Mutating a nanobody against a DUF3710 domain-containing protein

The starting design was a nanobody of 113 residues, modelled with all three CDR loops against a DUF3710 domain-containing protein from Streptomycetaceae. All structures here were computed, and every verdict on binding came from a prediction about the interface, not a measurement.

The target, possibly one domain of the full protein, was: MEVRLEVADNQAVAATFVQDGSQIQLQAFASTVANLWDDVRREIKEGLLRWASREAVEEIGSLGPELIVPRAGDGEALSFVGSDGPGWFLRGVFSGLAVTPGPARDKFENVFRSTIVVRGDRVLPERAPLVLRLPLDAQIRRR

The starting nanobody was: EVQLVESGGGVVQPGGSLRLSCVASRIEVFLHTMAWYRQTPGNQRDWLATIDFLDYTLYADSVKGRFTVSRDNAKNTVYLQMNSLRPEDTALYYCRDNSYSYWGQGTLVTVSS

Here is the predicted structure of the unmutated complex.
Amino acid sequence: MEVRLEVADNQAVAATFVQDGSQIQLQAFASTVANLWDDVRREIKEGLLRWASREAVEEIGSLGPELIVPRAGDGEALSFVGSDGPGWFLRGVFSGLAVTPGPARDKFENVFRSTIVVRGDRVLPERAPLVLRLPLDAQIRRR
Amino acid sequence: EVQLVESGGGVVQPGGSLRLSCVASRIEVFLHTMAWYRQTPGNQRDWLATIDFLDYTLYADSVKGRFTVSRDNAKNTVYLQMNSLRPEDTALYYCRDNSYSYWGQGTLVTVSS
Repeated sequence: MEVRLEVADNQAVAATFVQDGSQIQLQAFASTVANLWDDVRREIKEGLLRWASREAVEEIGSLGPELIVPRAGDGEALSFVGSDGPGWFLRGVFSGLAVTPGPARDKFENVFRSTIVVRGDRVLPERAPLVLRLPLDAQIRRR
Repeated sequence: EVQLVESGGGVVQPGGSLRLSCVASRIEVFLHTMAWYRQTPGNQRDWLATIDFLDYTLYADSVKGRFTVSRDNAKNTVYLQMNSLRPEDTALYYCRDNSYSYWGQGTLVTVSS
């Protein structure tokens, strides 16, 4: 499984895990609210409709509330998941075969569950990006 | 496949301004982390600015206060507003979708004294 990192201040703040044409992108953010995923999910759904004329379906999946965006026109199918923790929010975006249940999805769900958000005690602006700690067995490629 | 098309480059005097555009296809830019880079001959591409899907922005120290990244979701377009341009800002400027690691073809900015 290939990993692509976005680095800020020599720390990973976003990661994309790629395997066999499927991906999950992970990003974490500072939050002062307990359920930021609910707000973000609504914002994504509204934005897709307003700016891309795409509809999304809300479902409850193995990772909790999930937003499924079917393929439409040139737009690929996507699935969004999120997790709220103390002072942070983690978003995952699945693409390719990982959008639907199956072995590809299961591998990327394990990545999401294994991701550690490093919040720390710093005062940060709302929704500022946070450092991720990746699973120990992940192979990392810089670039 | 994703395509990113940069435009708005040109020749400008020191202290001038330019606005670069990056029009995307096959992605919705408001869902992705989008970034601007620049490259001078013989050097690697340097990161300049990032805008993420929550509208949080990050800037390299060399451009903080002078450059502003933004996007227009209705036009599926990312912008780089460049103010107070200096001769050392002369470069080929690239838009990148950092989520999927796609690059545009670049637009040339020349700041001549």

Numbering is sequential along each chain and follows no antibody scheme. In CDR1, Glu28, Phe30 and Leu31 lay against the target helix bearing Ile44, Leu48 and Trp51, while Thr33 hydrogen-bonded to target Gln27. In CDR2, Phe53 and Leu54 covered target Phe29 and Val40, and Tyr56 rested on the target loop from Pro125 to Pro129. In CDR3, Ser99 and Tyr100 hydrogen-bonded to target Gln25 and Glu76, respectively. Each variant was made from, and compared with, the best design so far, called the template.

Carrying Y100H, the nanobody was predicted to bind like the template. Tyr100 had leaned on target Glu76 and hydrogen-bonded to it, whereas the shorter histidine only grazed Glu76 and Gln23. The tyrosine's contacts therefore seemed to contribute little. With nothing gained, the template stayed as it was.

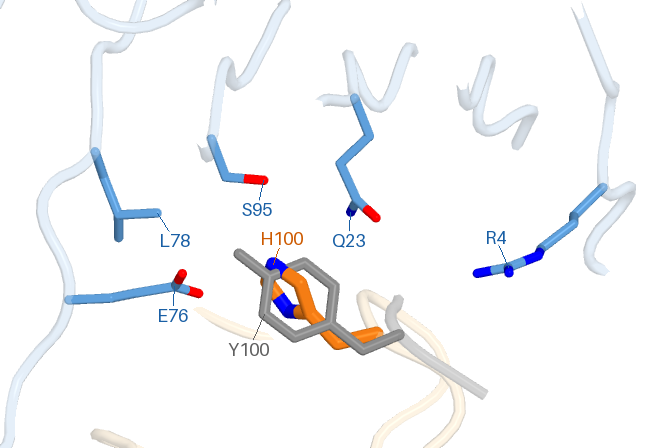
Y100H near target Gln23 and Glu76, with the old side chain in gray, the new one in orange and target residues in blue. Dashes in these pictures mark polar contacts in a single prediction; the discussion ignores those that don't recur across predictions.

The E28L+L31F+Y100F variant had far weaker predicted binding and was dropped. Glu28 had formed a salt bridge with target Arg54, and Leu31 had fitted against target Ile44, Leu48 and Phe80. The mutations removed that charge, enlarged residue 31 and took the hydroxyl from residue 100. The variant could not be placed reliably on the target, so its contacts could not show which change mattered.

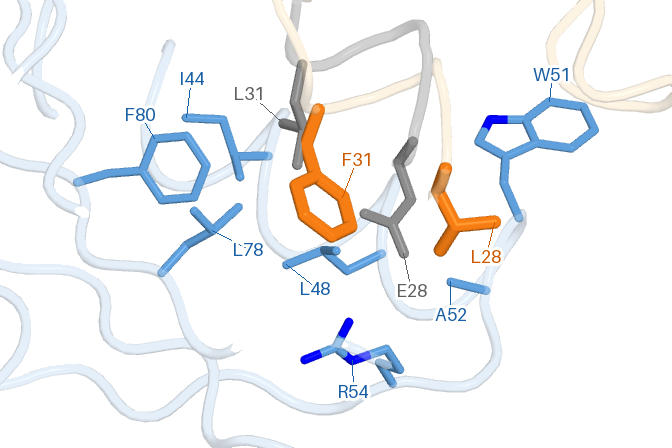
E28L and L31F beside target Ile44, Leu48, Arg54 and Phe80.

With D52Y+N98G, predicted affinity rose, and this variant became the template. In CDR2, Asp52 had scarcely reached target Phe29, but tyrosine lay against target Val13 and Pro129, nonpolar side chains better suited to a ring than to a carboxylate. The neighboring Phe53 also gained contact with target Ile44. Residue 98 only brushed target Glu6 before and after. The tyrosine was the likelier source of the gain, although the mutations were not separated.

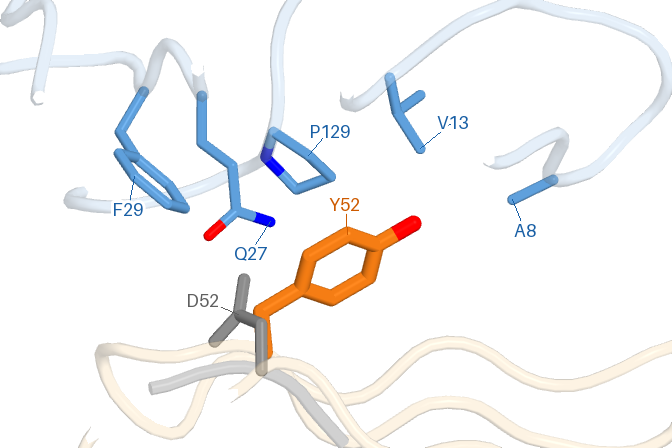
D52Y among target Val13, Phe29 and Pro129.

Against the target, the Y56R form was predicted to perform on a par with the template. Arginine gave up the tyrosine's contacts with target Pro125 and Ala128, kept Pro129 and hydrogen-bonded to the backbone of Glu126. The nanobody's Leu54 meanwhile lost target Val40. The new bond may simply have offset the lost packing, and the mutation was not adopted here.

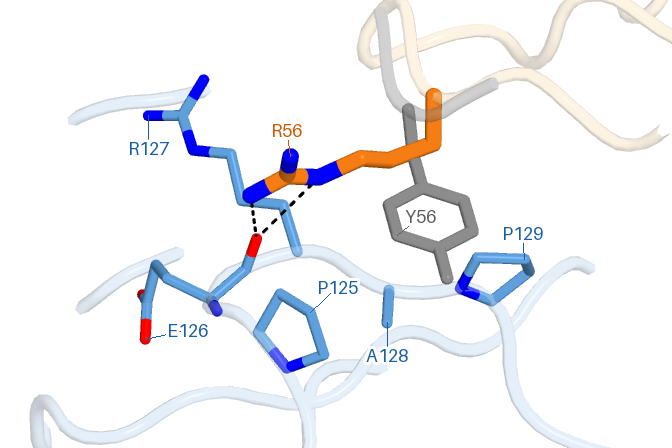
Y56R against the target loop from Pro125 to Pro129.

Carrying L58S, the nanobody was predicted to bind better, and the template was updated. Leu58, in CDR2, had made only glancing contact with target Ala8, and the small, polar serine made no lasting contact at all. The gain belonged to this single mutation, but the contacts did not explain it.

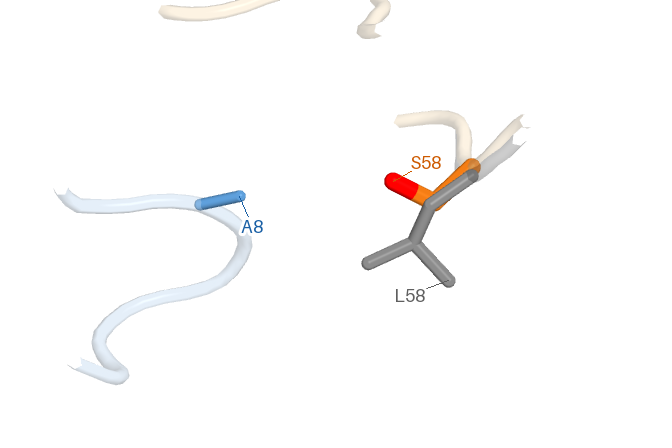
L58S near target Ala8.

The Y56W variant brought neither gain nor loss in predicted binding and was set aside. Tryptophan covered the same target residues as tyrosine, Pro125, Ala128 and Pro129, so the larger ring found no new partner. Elsewhere, a salt bridge that the template made between its Arg26 and target Asp74 disappeared.

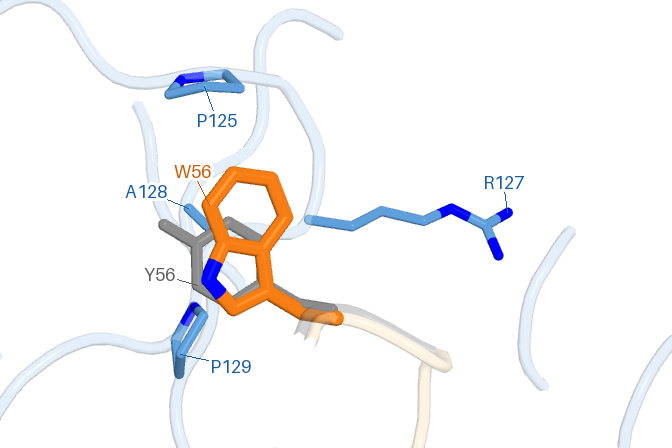
Y56W beside target Pro125, Ala128 and Pro129.

When E28S+L54P was introduced, predicted affinity fell steeply, and the template was retained. Ser28 lost the glutamate's salt bridge to target Arg54 and its packing on Leu48 and Ala52. Pro54 still met target Arg127 but no longer reached Phe29 or Val40, and the adjacent Phe53 also came off Phe29. Although the nanobody's Phe30 picked up target Ile44, two parts of the interface had thinned at once, and either could have caused the fall.

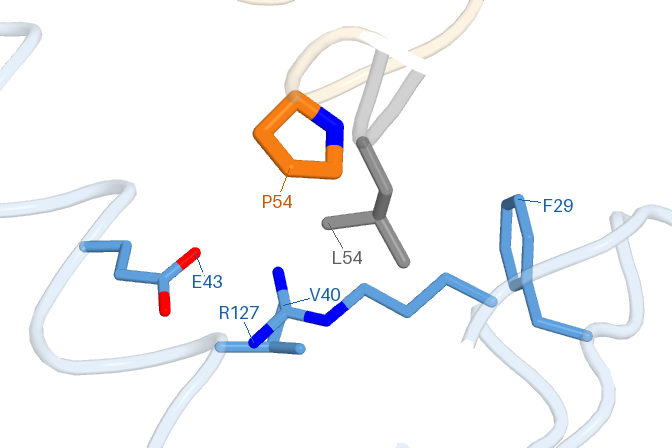
L54P with target Phe29, Val40 and Arg127.

The Y56R form, now made with Ser58 in place, was predicted to outperform the template and replaced it. As before, arginine traded packing on target Pro125 and Ala128 for a hydrogen bond to the Glu126 backbone, a natural partner for its guanidinium group. This time Leu54 kept target Val40, and Ser99 gained a backbone hydrogen bond to target Arg4. The two Y56R variants differed only at position 58, suggesting that the arginine's value depended on its surroundings.

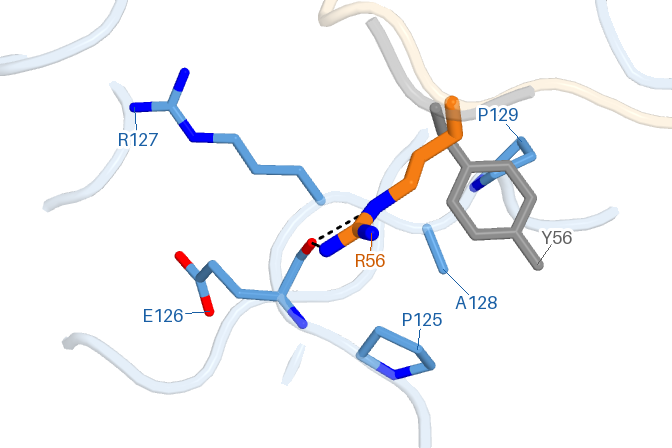
Y56R with target Glu126 and Pro129.

Carrying E28I+Y52W, the nanobody was predicted to bind far worse, and neither mutation was kept. Ile28 touched target Ala52 but lost Leu48 and could not pair with Arg54. Trp52 met the same target residues as tyrosine, Val13 and Pro129. Phe30 gained target Ile44, but framework Trp47 lost target Asp9, and Ser99 lost its bond to target Arg4. The missing salt bridge was a plausible cause, though the bulkier ring might also have shifted the fit.

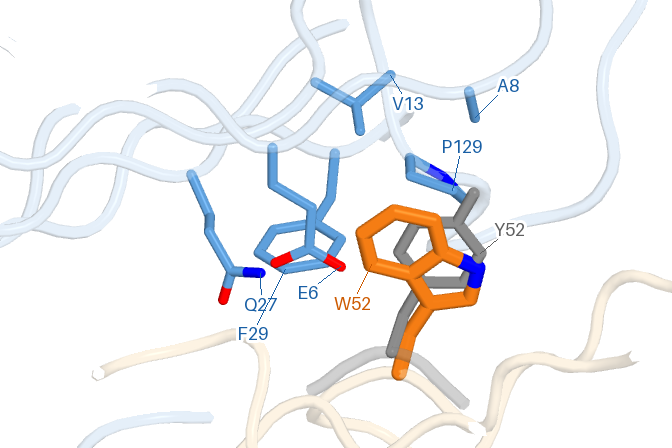
Y52W among target Ala8, Val13 and Pro129.

The Y52V variant was also rejected, with much weaker predicted binding. Valine retained target Pro129 but no longer reached Val13. CDR3 rearranged its contacts as well: Ser99 exchanged its backbone bond to target Arg4 for one to Thr16, and Tyr100 met target Gln23. This single mutation showed that nonpolar character alone was insufficient at position 52, which probably needed the reach of a ring.

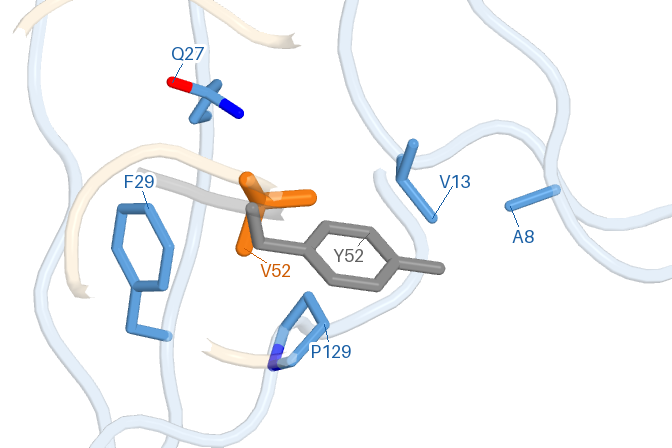
Y52V with target Val13 and Pro129.

With F30Y+L54F+R96P, predicted affinity dropped sharply, leaving the template unchanged. Tyr30 preserved the phenylalanine's packing and added hydrogen bonds to the backbone of target Ile44 and Leu48, while Phe54 kept the leucine's partners. In CDR3, however, Pro96 abolished the arginine's salt bridge to target Glu6 and merely skimmed target Arg143. Ser99 again lost target Arg4. Proline may have both removed a useful charge and distorted the base of the loop, but its effect was not isolated.

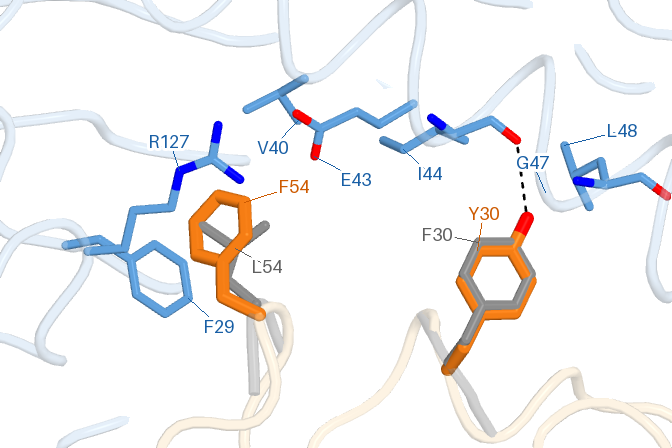
F30Y and L54F near target Phe29, Val40, Ile44 and Leu48.

The L31I form was expected to match the template and was not carried forward. Isoleucine kept the packing on target Ile44 and Phe80 and the backbone hydrogen bond to Arg91, losing only Leu48. This nonpolar site apparently accepted either branching pattern in an aliphatic side chain of the same size.

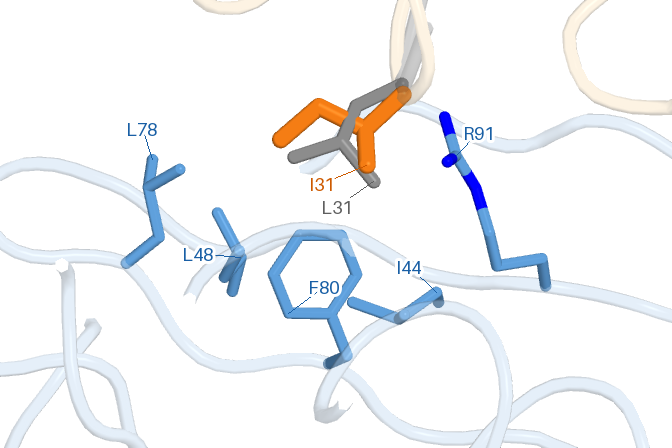
L31I among target Ile44, Leu48, Phe80 and Arg91.

Carrying H32F+T33N+S99P, the nanobody was predicted to bind better and became the new template. His32 had lacked a steady partner, whereas phenylalanine settled on Gln25 and Val93 of the target's strands. Asn33 kept the threonine's hydrogen bond to target Gln27, and its amide added one to Glu6. Pro99 replaced the serine's hydrogen bond to target Gln25 with packing and preserved the backbone bond to Arg4. Tyr52 and Tyr100 gained target Ala8 and Gln23, respectively, while Leu31 lost target Leu48. Broader coverage of the strands probably helped, but no one mutation could be credited.

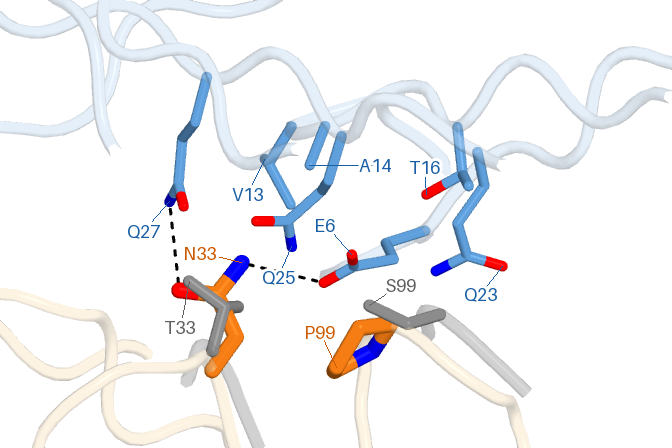
T33N and S99P near target Glu6, Gln25 and Gln27.

The L31E+G98L variant suffered a large loss of predicted binding and was discarded. Glu31 kept the backbone bond to target Arg91 but exchanged Ile44 for Leu48 and brought a charge beside Phe80, probably a costly place to shed water. Leu98 pressed on target Glu6, which glycine had hardly approached. The unmutated Glu28 lost target Leu48 and Arg54, and Tyr52 lost target Ala8, so either mutation may have disturbed the wider fit.

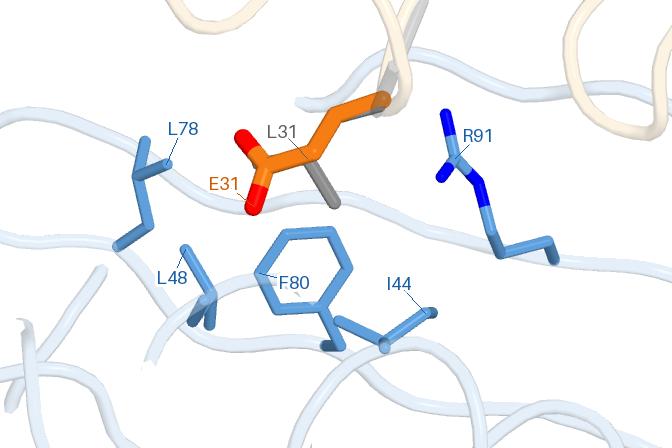
L31E beside target Ile44, Leu48 and Phe80.

When F32H+R56Y+G98N restored three starting residues, predicted affinity fell far below that of the template, which was kept. His32 lost target Gln25 and Val93. Tyr56 recovered its loop packing but gave up the bond to target Glu126, and Asn98 lay against target Glu6. Leu31 regained target Leu48, but Trp47 and Tyr52 both left target Ala8, and Trp47 also left Asp9. As with Leu98, a side chain at position 98 coincided with lost Ala8 contact, hinting that glycine allowed a closer approach.

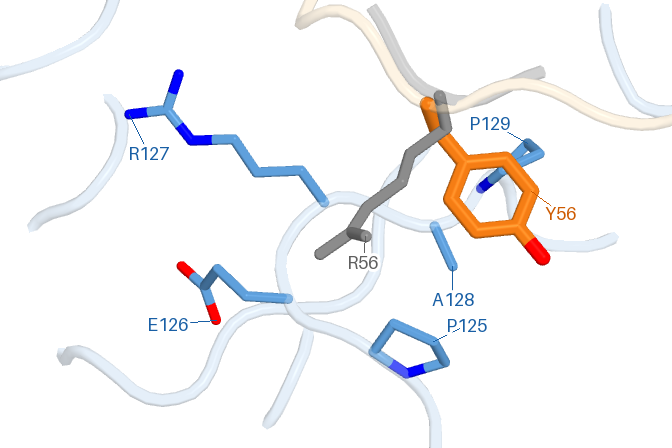
R56Y against target Pro125, Glu126, Ala128 and Pro129.

Against the target, the E28D+F53L form was predicted to perform worse than the template and was not adopted. The shorter Asp28 preserved the salt bridge to target Arg54 but lost Leu48 and Ala52. Leu53 retained only target Phe29, giving up Val40, Ile44 and Arg91. Leu54 came away from target Phe29 and Val40, and Tyr52 from target Ala8. Both smaller side chains had surrendered packing, so the cost could not be assigned to either alone.

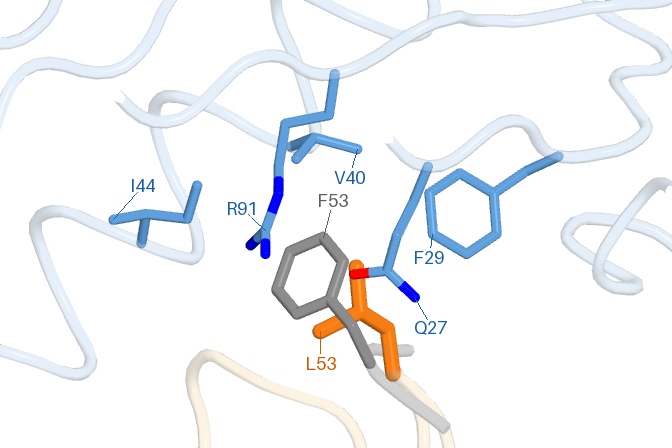
F53L among target Phe29, Val40, Ile44 and Arg91.

The best design overall carried H32F+T33N+D52Y+Y56R+L58S+N98G+S99P. It was predicted to bind far better than the starting nanobody, and its interface was modelled with confidence.

Its sequence was: EVQLVESGGGVVQPGGSLRLSCVASRIEVFLFNMAWYRQTPGNQRDWLATIYFLDRTSYADSVKGRFTVSRDNAKNTVYLQMNSLRPEDTALYYCRDGPYSYWGQGTLVTVSS

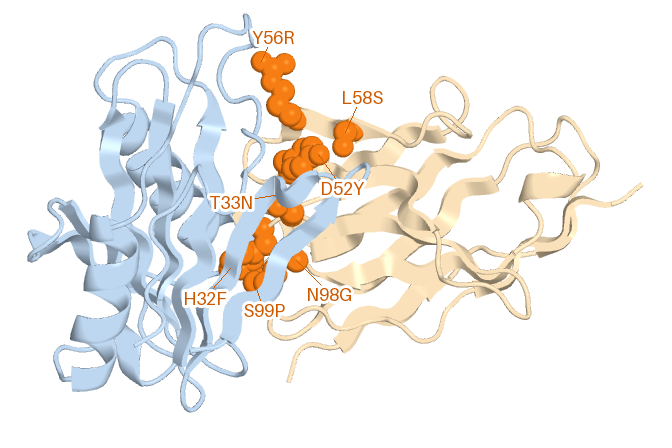
The final complex, with the target in pale blue, the nanobody in pale orange and side chains that differ from the start as orange spheres.

For this target, the predictions favored nonpolar packing surrounded by polar contacts. In CDR1, Phe30 and a leucine or isoleucine at 31 covered the target helix, while Glu28 offered both length and a charge for target Arg54. Phe32, Asn33 and Pro99 were favored as a group on the target's strands. In CDR2, the preferred residues were a tyrosine at 52 spanning target Val13 and Pro129, Phe53 and Leu54 over target Phe29 and Val40, and Arg56 at the target's Glu126 backbone, accompanied by Ser58. In CDR3, the favored designs kept Arg96 and Gly98, whereas position 100 tolerated histidine.

The clearest thing to avoid was shrinking Tyr52 to valine. The predictions also disfavored replacing Glu28, placing a charge or a ring at 31, shortening Phe53, putting proline at 54 or 96, and replacing Gly98 with a larger residue. These warnings were less certain, because each such mutation was tried only in company with others.